Side-chain recognition between a minibinder and Escherichia coli YqgE

The target is the UPF0301 protein YqgE from Escherichia coli: MNLQHHFLIAMPALQDPIFRRSVVYICEHNTNGAMGIIVNKPLENLKIEGILEKLKITPEPRDESIRLDKPVMLGGPLAEDRGFILHTPPSNFASSIRISDNTVMTTSRDVLETLGTDKQPSDVLVALGYASWEKGQLEQEILDNAWLTAPADLNILFKTPIADRWREAAKLIGVDILTMPGVAGHA

The starting design is a 65-residue minibinder: DMTREEILELFRKAFEEVLAKAKAEGMTPEEALAELESRMGDVKDSPLGIMLIDLARRRFKRELQ

Structure prediction before any mutation:
Amino acid sequence: MNLQHHFLIAMPALQDPIFRRSVVYICEHNTNGAMGIIVNKPLENLKIEGILEKLKITPEPRDESIRLDKPVMLGGPLAEDRGFILHTPPSNFASSIRISDNTVMTTSRDVLETLGTDKQPSDVLVALGYASWEKGQLEQEILDNAWLTAPADLNILFKTPIADRWREAAKLIGVDILTMPGVAGHA
Amino acid sequence: DMTREEILELFRKAFEEVLAKAKAEGMTPEEALAELESRMGDVKDSPLGIMLIDLARRRFKRELQ
Repeated sequence: MNLQHHFLIAMPALQDPIFRRSVVYICEHNTNGAMGIIVNKPLENLKIEGILEKLKITPEPRDESIRLDKPVMLGGPLAEDRGFILHTPPSNFASSIRISDNTVMTTSRDVLETLGTDKQPSDVLVALGYASWEKGQLEQEILDNAWLTAPADLNILFKTPIADRWREAAKLIGVDILTMPGVAGHA
Repeated sequence: DMTREEILELFRKAFEEVLAKAKAEGMTPEEALAELESRMGDVKDSPLGIMLIDLARRRFKRELQ
């Protein structure tokens, strides 16, 4: 089983405070475990421009057509002080891995220096922290019906409104997750 | 410039060697993790390296107590 470039979609019964109603983009899935980024849980009052200000990065030349007031995601409970930047090509930043033909994960500062300029990747999602599964853990959680899985969709990853991503991701596999039973006795 | 596969092989070899050394010398999980990070070099800060170091931290805590 290799779920790289897939969504995990939290089943309604999953009540973990971090993962309830979450959509996770899987960046890596190998014999050691899996790594993912939650893509629908924005951090309160933190935007991309706020990260740039904290890091003293000034976009030059500024391309005013590029919005920097997009929210930063809580990517997961691990390494919450580190940035994980999902983006479209190019992939030639200092610390990048290519996840698919159209998705790259970068952890080096150099990608942040392009934001707000004409060198910025076409689509970008900035997250703080990430989610991790040990060997066999993700497979067992899927067997326990904690997650639906779907091949990732770039529009959901980068463009679909954040509040809609959970429902829209489930629709990729023909499921309307909002109509699933949420309480005992649903008929 | 290492490929994903080269990083995974570096980690596999380094982890097994450090775990064996740590058991033989009575190293703490923290000492073992520092040794592993040293062997991984700059790769430890890549997305894959960050994941692998975190997984190793958990395994060292379980296996070196």

The site is built largely from target strands. It offers nonpolar surface at A34, M35, F84, I97, M105 and Y130, alongside polar and charged groups at E28, N32, R82, T107, S132 and E134. The binder lays its third helix across this surface, assisted by the preceding loop and by its first helix. All structures here, and all verdicts on whether binding rises, falls or holds, come from computation rather than measurement. Each mutant is made from the current lead, the best binder so far, and compared with it.

The P47->S/D54->T mutant is predicted to be far less able to bind the target. In the current lead, P47 rests against target I97, M105 and T107, while D54, further along the third helix, only grazes the site. The mutant cannot be placed reliably on YqgE. A polar serine may suit that largely nonpolar patch poorly, but the substitutions cannot be judged separately, and neither is kept.

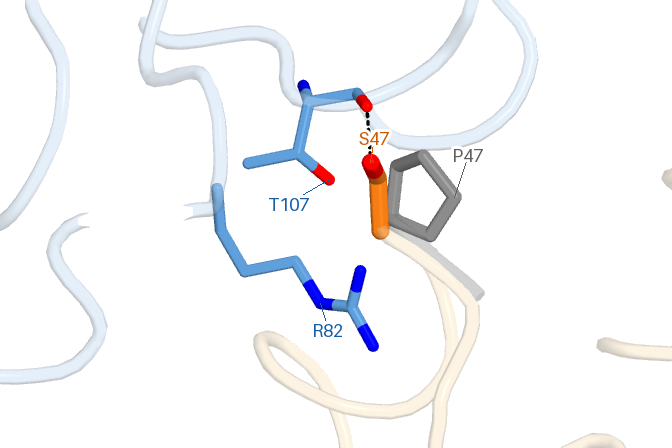
P47->S near target R82 and T107, with the old binder laid onto the new pose, the old side chain gray, the new one orange and target residues blue. Here and below, any dashes link polar atoms that lie close in one sampled model; the discussion ignores those that don't recur across predictions.

L55->V, in the third helix, leaves predicted binding about as it is. Leucine lies against target N32 and E134, whereas the shorter valine only brushes N32. Binder R58 meanwhile gains a hydrogen bond to target S132, which may offset the lost packing. L55 stays.

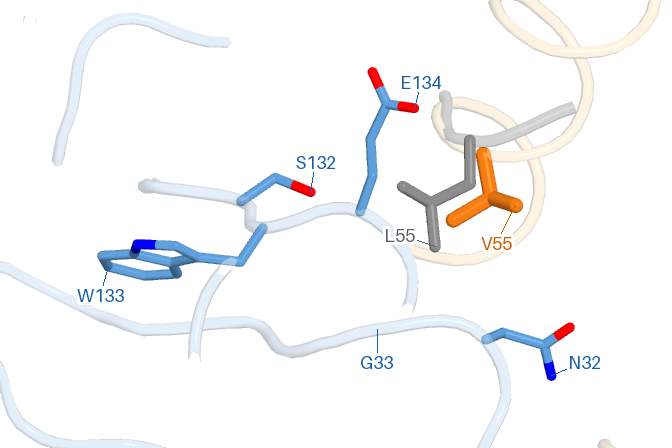
L55->V beside target N32, S132 and E134.

D45->E/R58->H counts as a heavy loss for modelled binding. In the current lead, loop residue D45 forms a salt bridge with target R82 and a backbone hydrogen bond to T107, while binder R58 pairs with target E134. Glutamate keeps the charge but lengthens its reach, and histidine is shorter than arginine and mostly neutral. Either might upset the pairing, though no dependable complex emerges to show how. Both are dropped.

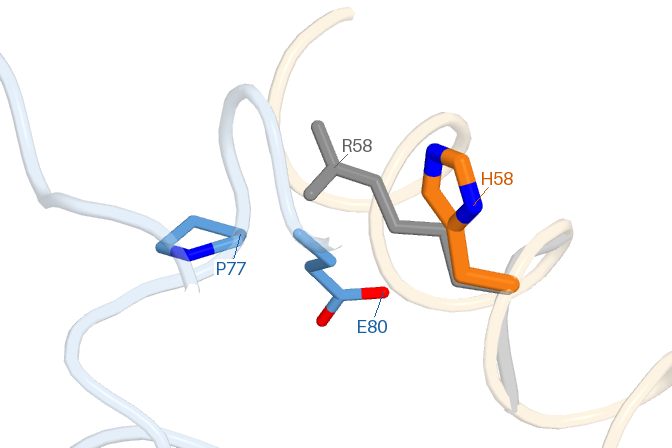
R58->H near target P77 and E80, with the old binder laid onto the new pose.

The computed outcome of S46->L/R58->Y is a large loss of binding. Binder S46, in the loop, lightly touches target S95 and T107, and leucine brings nonpolar bulk to this polar spot. Tyrosine cannot reproduce the salt bridge from binder R58 to target E134. With the mutant's placement uncertain, both explanations remain conjecture, and the current lead stands.

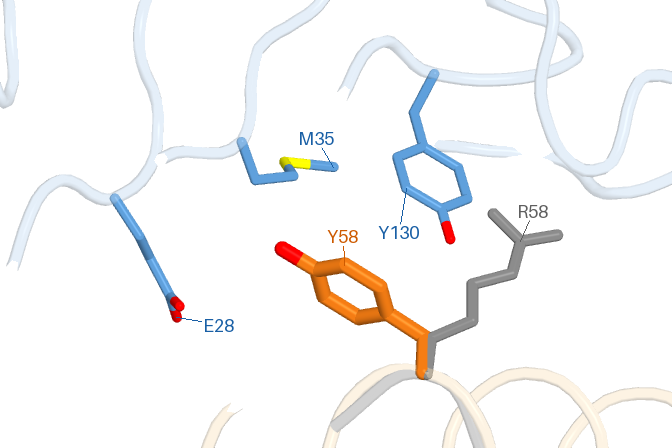
R58->Y near target E28, M35 and Y130, with the old binder superimposed on the new pose.

With L8->R/D54->V/L55->K, predicted binding falls steeply. Binder L8, in the first helix, skims target N30 and N32; binder D54 skims target L78, Y130 and S132; and binder L55 leans on target N32 and E134. The mutant adds positive charges and removes a negative one, a shift this face may not tolerate. It finds no convincing position on the target and is discarded.

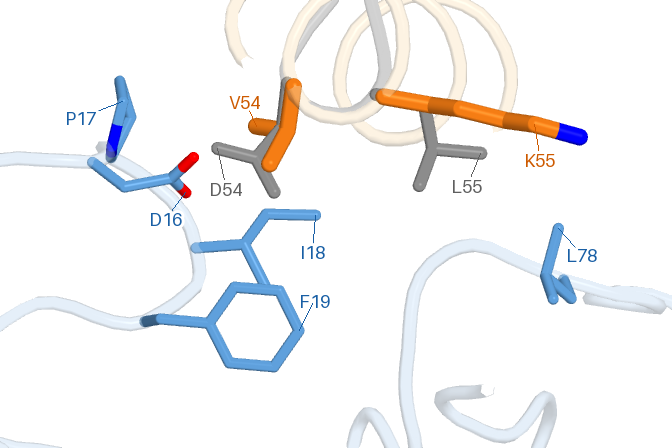
D54->V/L55->K near target D16, I18, F19 and L78, with the old binder laid onto the new pose.

The L8->I/S46->N mutant is expected to bind more strongly than the current lead. Isoleucine touches target N30 and N32 as lightly as leucine does. Asparagine, however, turns a glancing loop contact into a hydrogen bond with the backbone of target S96, and binder P47 now also meets S96. The longer reach of the amide is the likelier source of the gain, although this pair alone cannot establish that. Both substitutions are carried forward.

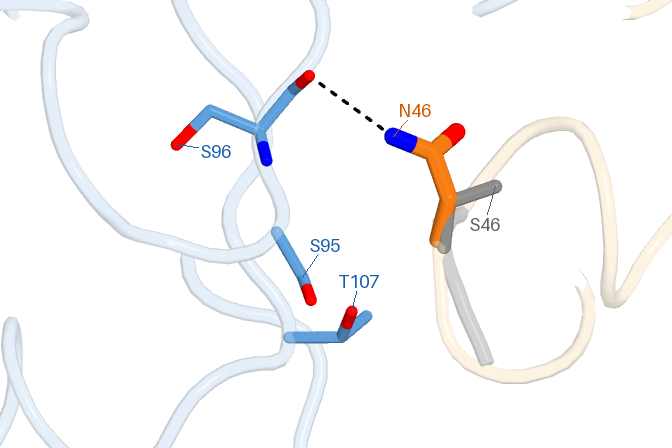
S46->N beside target S95, S96 and T107.

D45->W is predicted to leave the binder about as able to bind as before. The salt bridge to target R82 gives way to packing against the same arginine, the backbone hydrogen bond to target T107 survives, and binder R58 gains a hydrogen bond to target S132. A negative charge at this loop position therefore seems dispensable. With no advantage to the change, D45 remains.

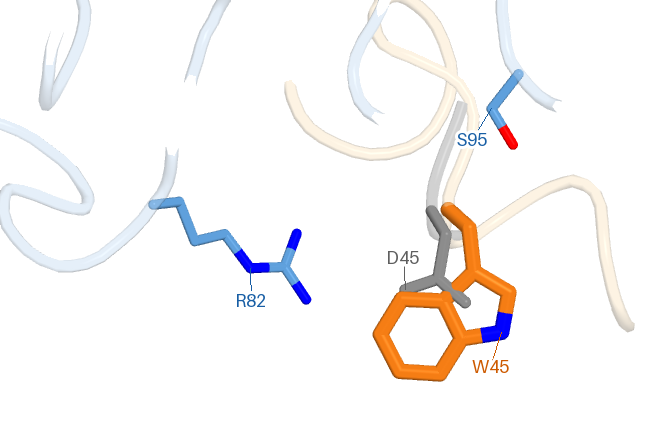
D45->W beside target R82 and S95.

D1->E slightly strengthens computed binding. Neither residue, at the binder's amino terminus, makes a lasting contact with YqgE, so the contacts do not explain this small gain. E1 joins the current lead.

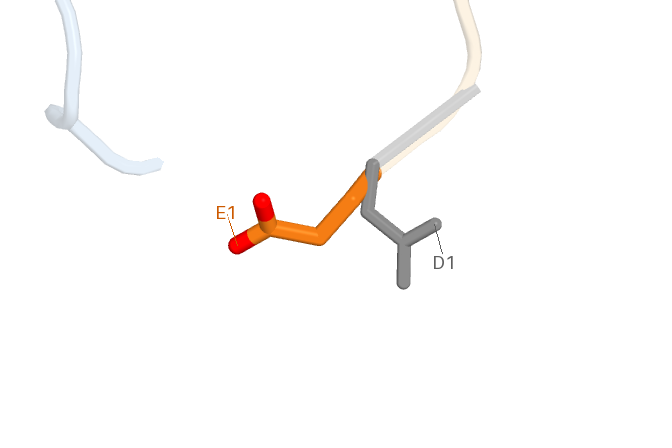
D1->E, with no target residue close enough to be drawn.

N46->E ranks as a severe setback for predicted binding. The binder's asparagine hydrogen-bonds to the backbone of target S96. Glutamate is longer, carries a charge and has no side-chain hydrogen to donate, any of which could spoil that fit. No trustworthy bound arrangement is found, and N46 stays.

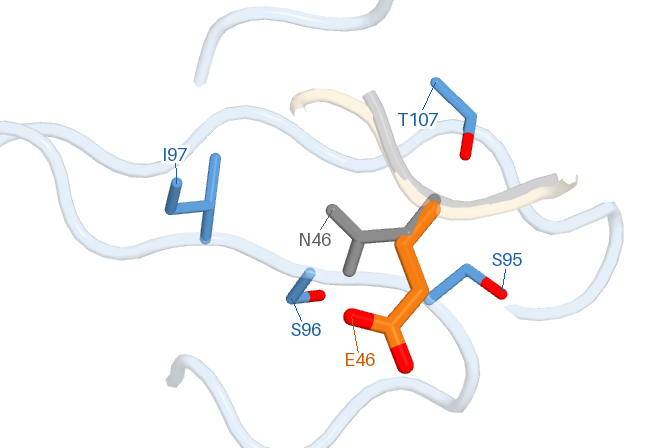
N46->E with target S95, S96, I97 and T107.

For N46->S, the modelled outcome is a large drop in binding. The restored serine loses the hydrogen bond to target S96 and merely grazes S95 and T107. Because binder I8 is still present, this reversal isolates the asparagine and supports its part in the earlier gain. N46 is again retained.

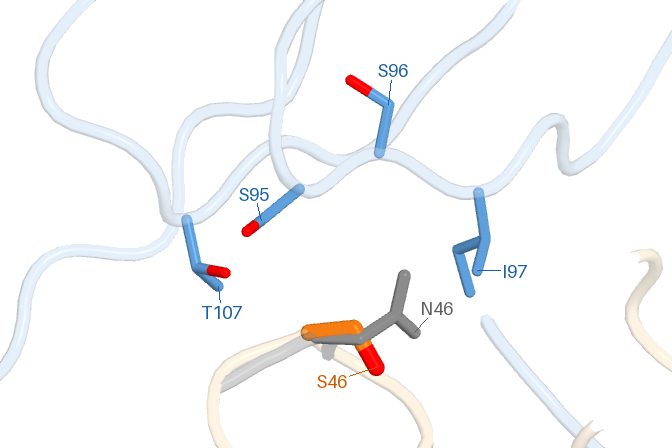
N46->S with target S95, S96, I97 and T107.

With K44->A/P47->A/M51->W, predicted binding goes up. Binder M51 lies against target E28, G33, A34 and M35. Tryptophan keeps these neighbours, extends to target N32 and Y130, and hydrogen-bonds to the A34 backbone and to S132. Binder A47 settles against target F84 and M105, giving up proline's contacts with S96, I97, T106 and T107, while binder loop position 44 makes no steady contact before or after.

The surroundings adjust too. Binder R4 shifts its packing from target E28 to Q4 and I97, and binder I8 reaches target E28. The salt bridge from binder D45 to target R82 is lost, as is the hydrogen bond from binder N46 to target S96. The indole, a broad ring with a hydrogen-bond donor, plausibly outweighs these losses, but the gain belongs to the substitutions as a set, and all are carried forward.

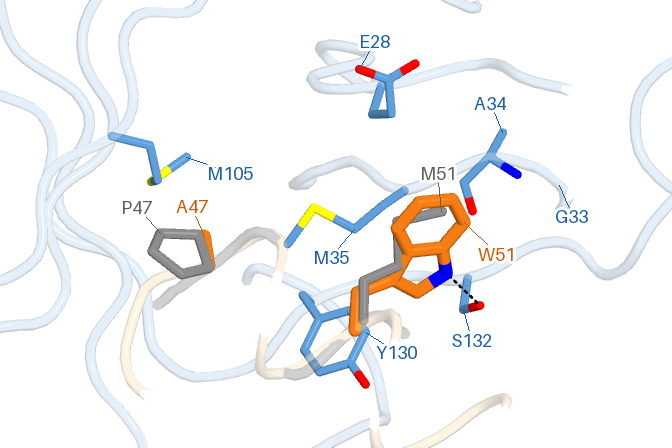
P47->A/M51->W among target E28, A34, M35, M105, Y130 and S132.

The I8->V/A47->S/W51->V mutant is expected to bind far more weakly than the current lead. It shortens the side chain that meets target E28 and N30, brings a hydroxyl to the position facing target F84 and M105, and replaces the indole with a small side chain unable to hydrogen-bond. Lost packing is a reasonable inference, but there is no reliable complex to inspect. None of these substitutions is kept.

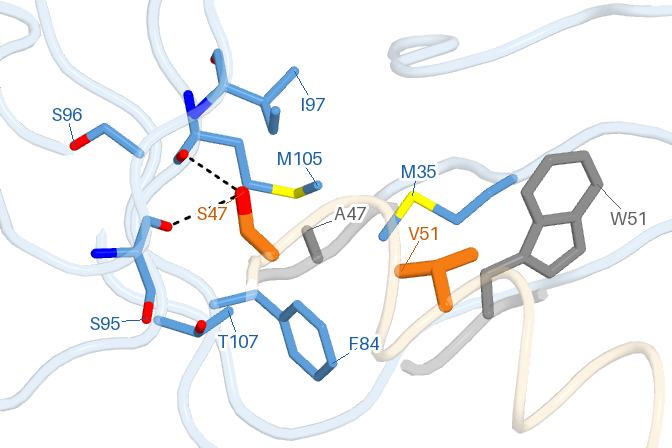
A47->S/W51->V with target M35, F84, I97 and M105.

I8->L/L48->F is predicted to leave the binder slightly less able to bind. In the third helix, phenylalanine adds target C27 and I97 to leucine's contact with E28. Binder L8 keeps target N30 but loses E28. Binder R4 leaves target I97, packing against E28 and hydrogen-bonding to Q4, while binder N46 gains target I97 and binder W51 loses target N32. The larger ring may simply redistribute contacts among its neighbours. The current lead is unchanged.

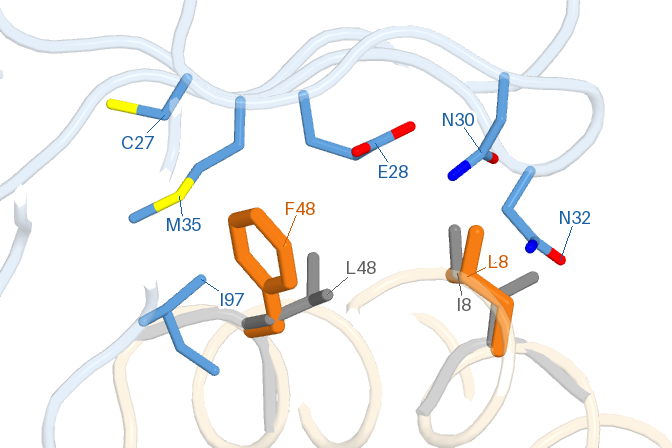
I8->L/L48->F with target C27, E28, N30 and I97.

R4->L/W51->L greatly weakens modelled binding. Leucine in the first helix cannot preserve the arginine's salt bridge with target E28, and leucine at binder position 51 offers neither the breadth of the indole nor its hydrogen bonds to target A34 and S132. The mutant has no well-defined placement, the blame cannot be divided, and both substitutions are set aside.

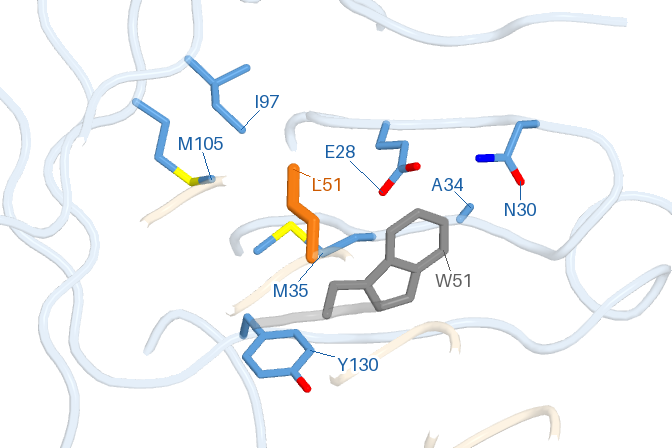
W51->L with target E28, A34, M35 and Y130.

W51->Y/L55->S rates as a major loss for predicted binding. Tyrosine retains much of the packing and the hydrogen bond to the target A34 backbone, but loses the hydrogen bond to S132 and the contact with N32. Binder S55 makes no lasting contact, binder L52 leaves target N32, and binder I8 leaves target E28 and N30. New hydrogen bonds from binder R4 and D54 to target Q4 and Y130, respectively, apparently fail to compensate. Looser packing around target N32 may be the cause, through either substitution, and neither is kept.

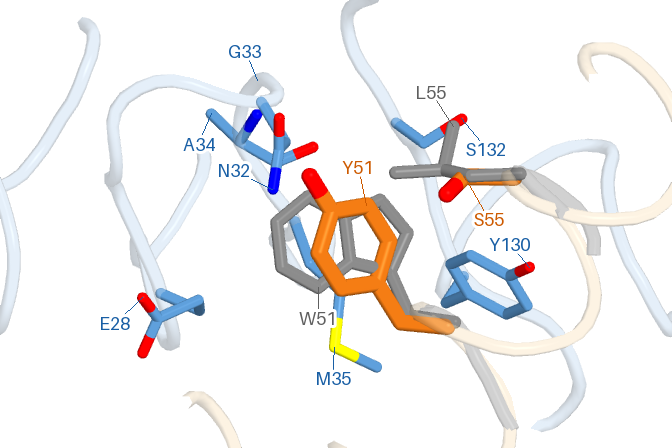
W51->Y/L55->S with target N32, A34, Y130 and S132.

The best design carries D1->E/L8->I/K44->A/S46->N/P47->A/M51->W and is predicted to bind far better than the starting design: EMTREEIIELFRKAFEEVLAKAKAEGMTPEEALAELESRMGDVADNALGIWLIDLARRRFKRELQ

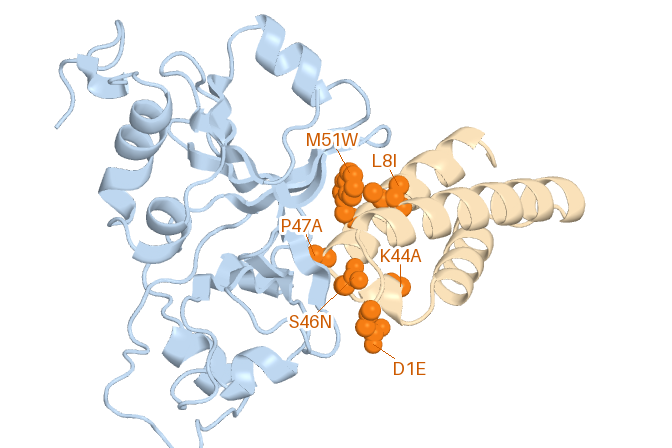
The final complex, with the target pale blue, the binder pale orange and side chains that differ from the start shown as orange spheres.

The predictions favor a binder whose third helix presents tryptophan at position 51, covering the target surface from E28 to M35 and Y130 while hydrogen-bonding to A34 and S132. Nonpolar binder residues surround it: a small A47 against target F84 and M105, L48 against target E28, I50 against target R82, F84 and T107, and L52 and L55 against target N32. The binder's first helix adds I7 against target I97 and I8 against target E28 and N30, and binder R4 and R58 pair with target E28 and E134. In the binder's loop, position 45 bonds through the backbone and accepts aspartate or tryptophan, while position 46 prefers asparagine to serine or glutamate, at least before W51 is introduced.

The predictions disfavor serine at binder position 47, valine, leucine or tyrosine in place of W51, polar or charged residues at 55, and removal of R4 or R58. Each of these cautions rests on mutants with several substitutions, so they are firmer as a pattern than as verdicts on single residues.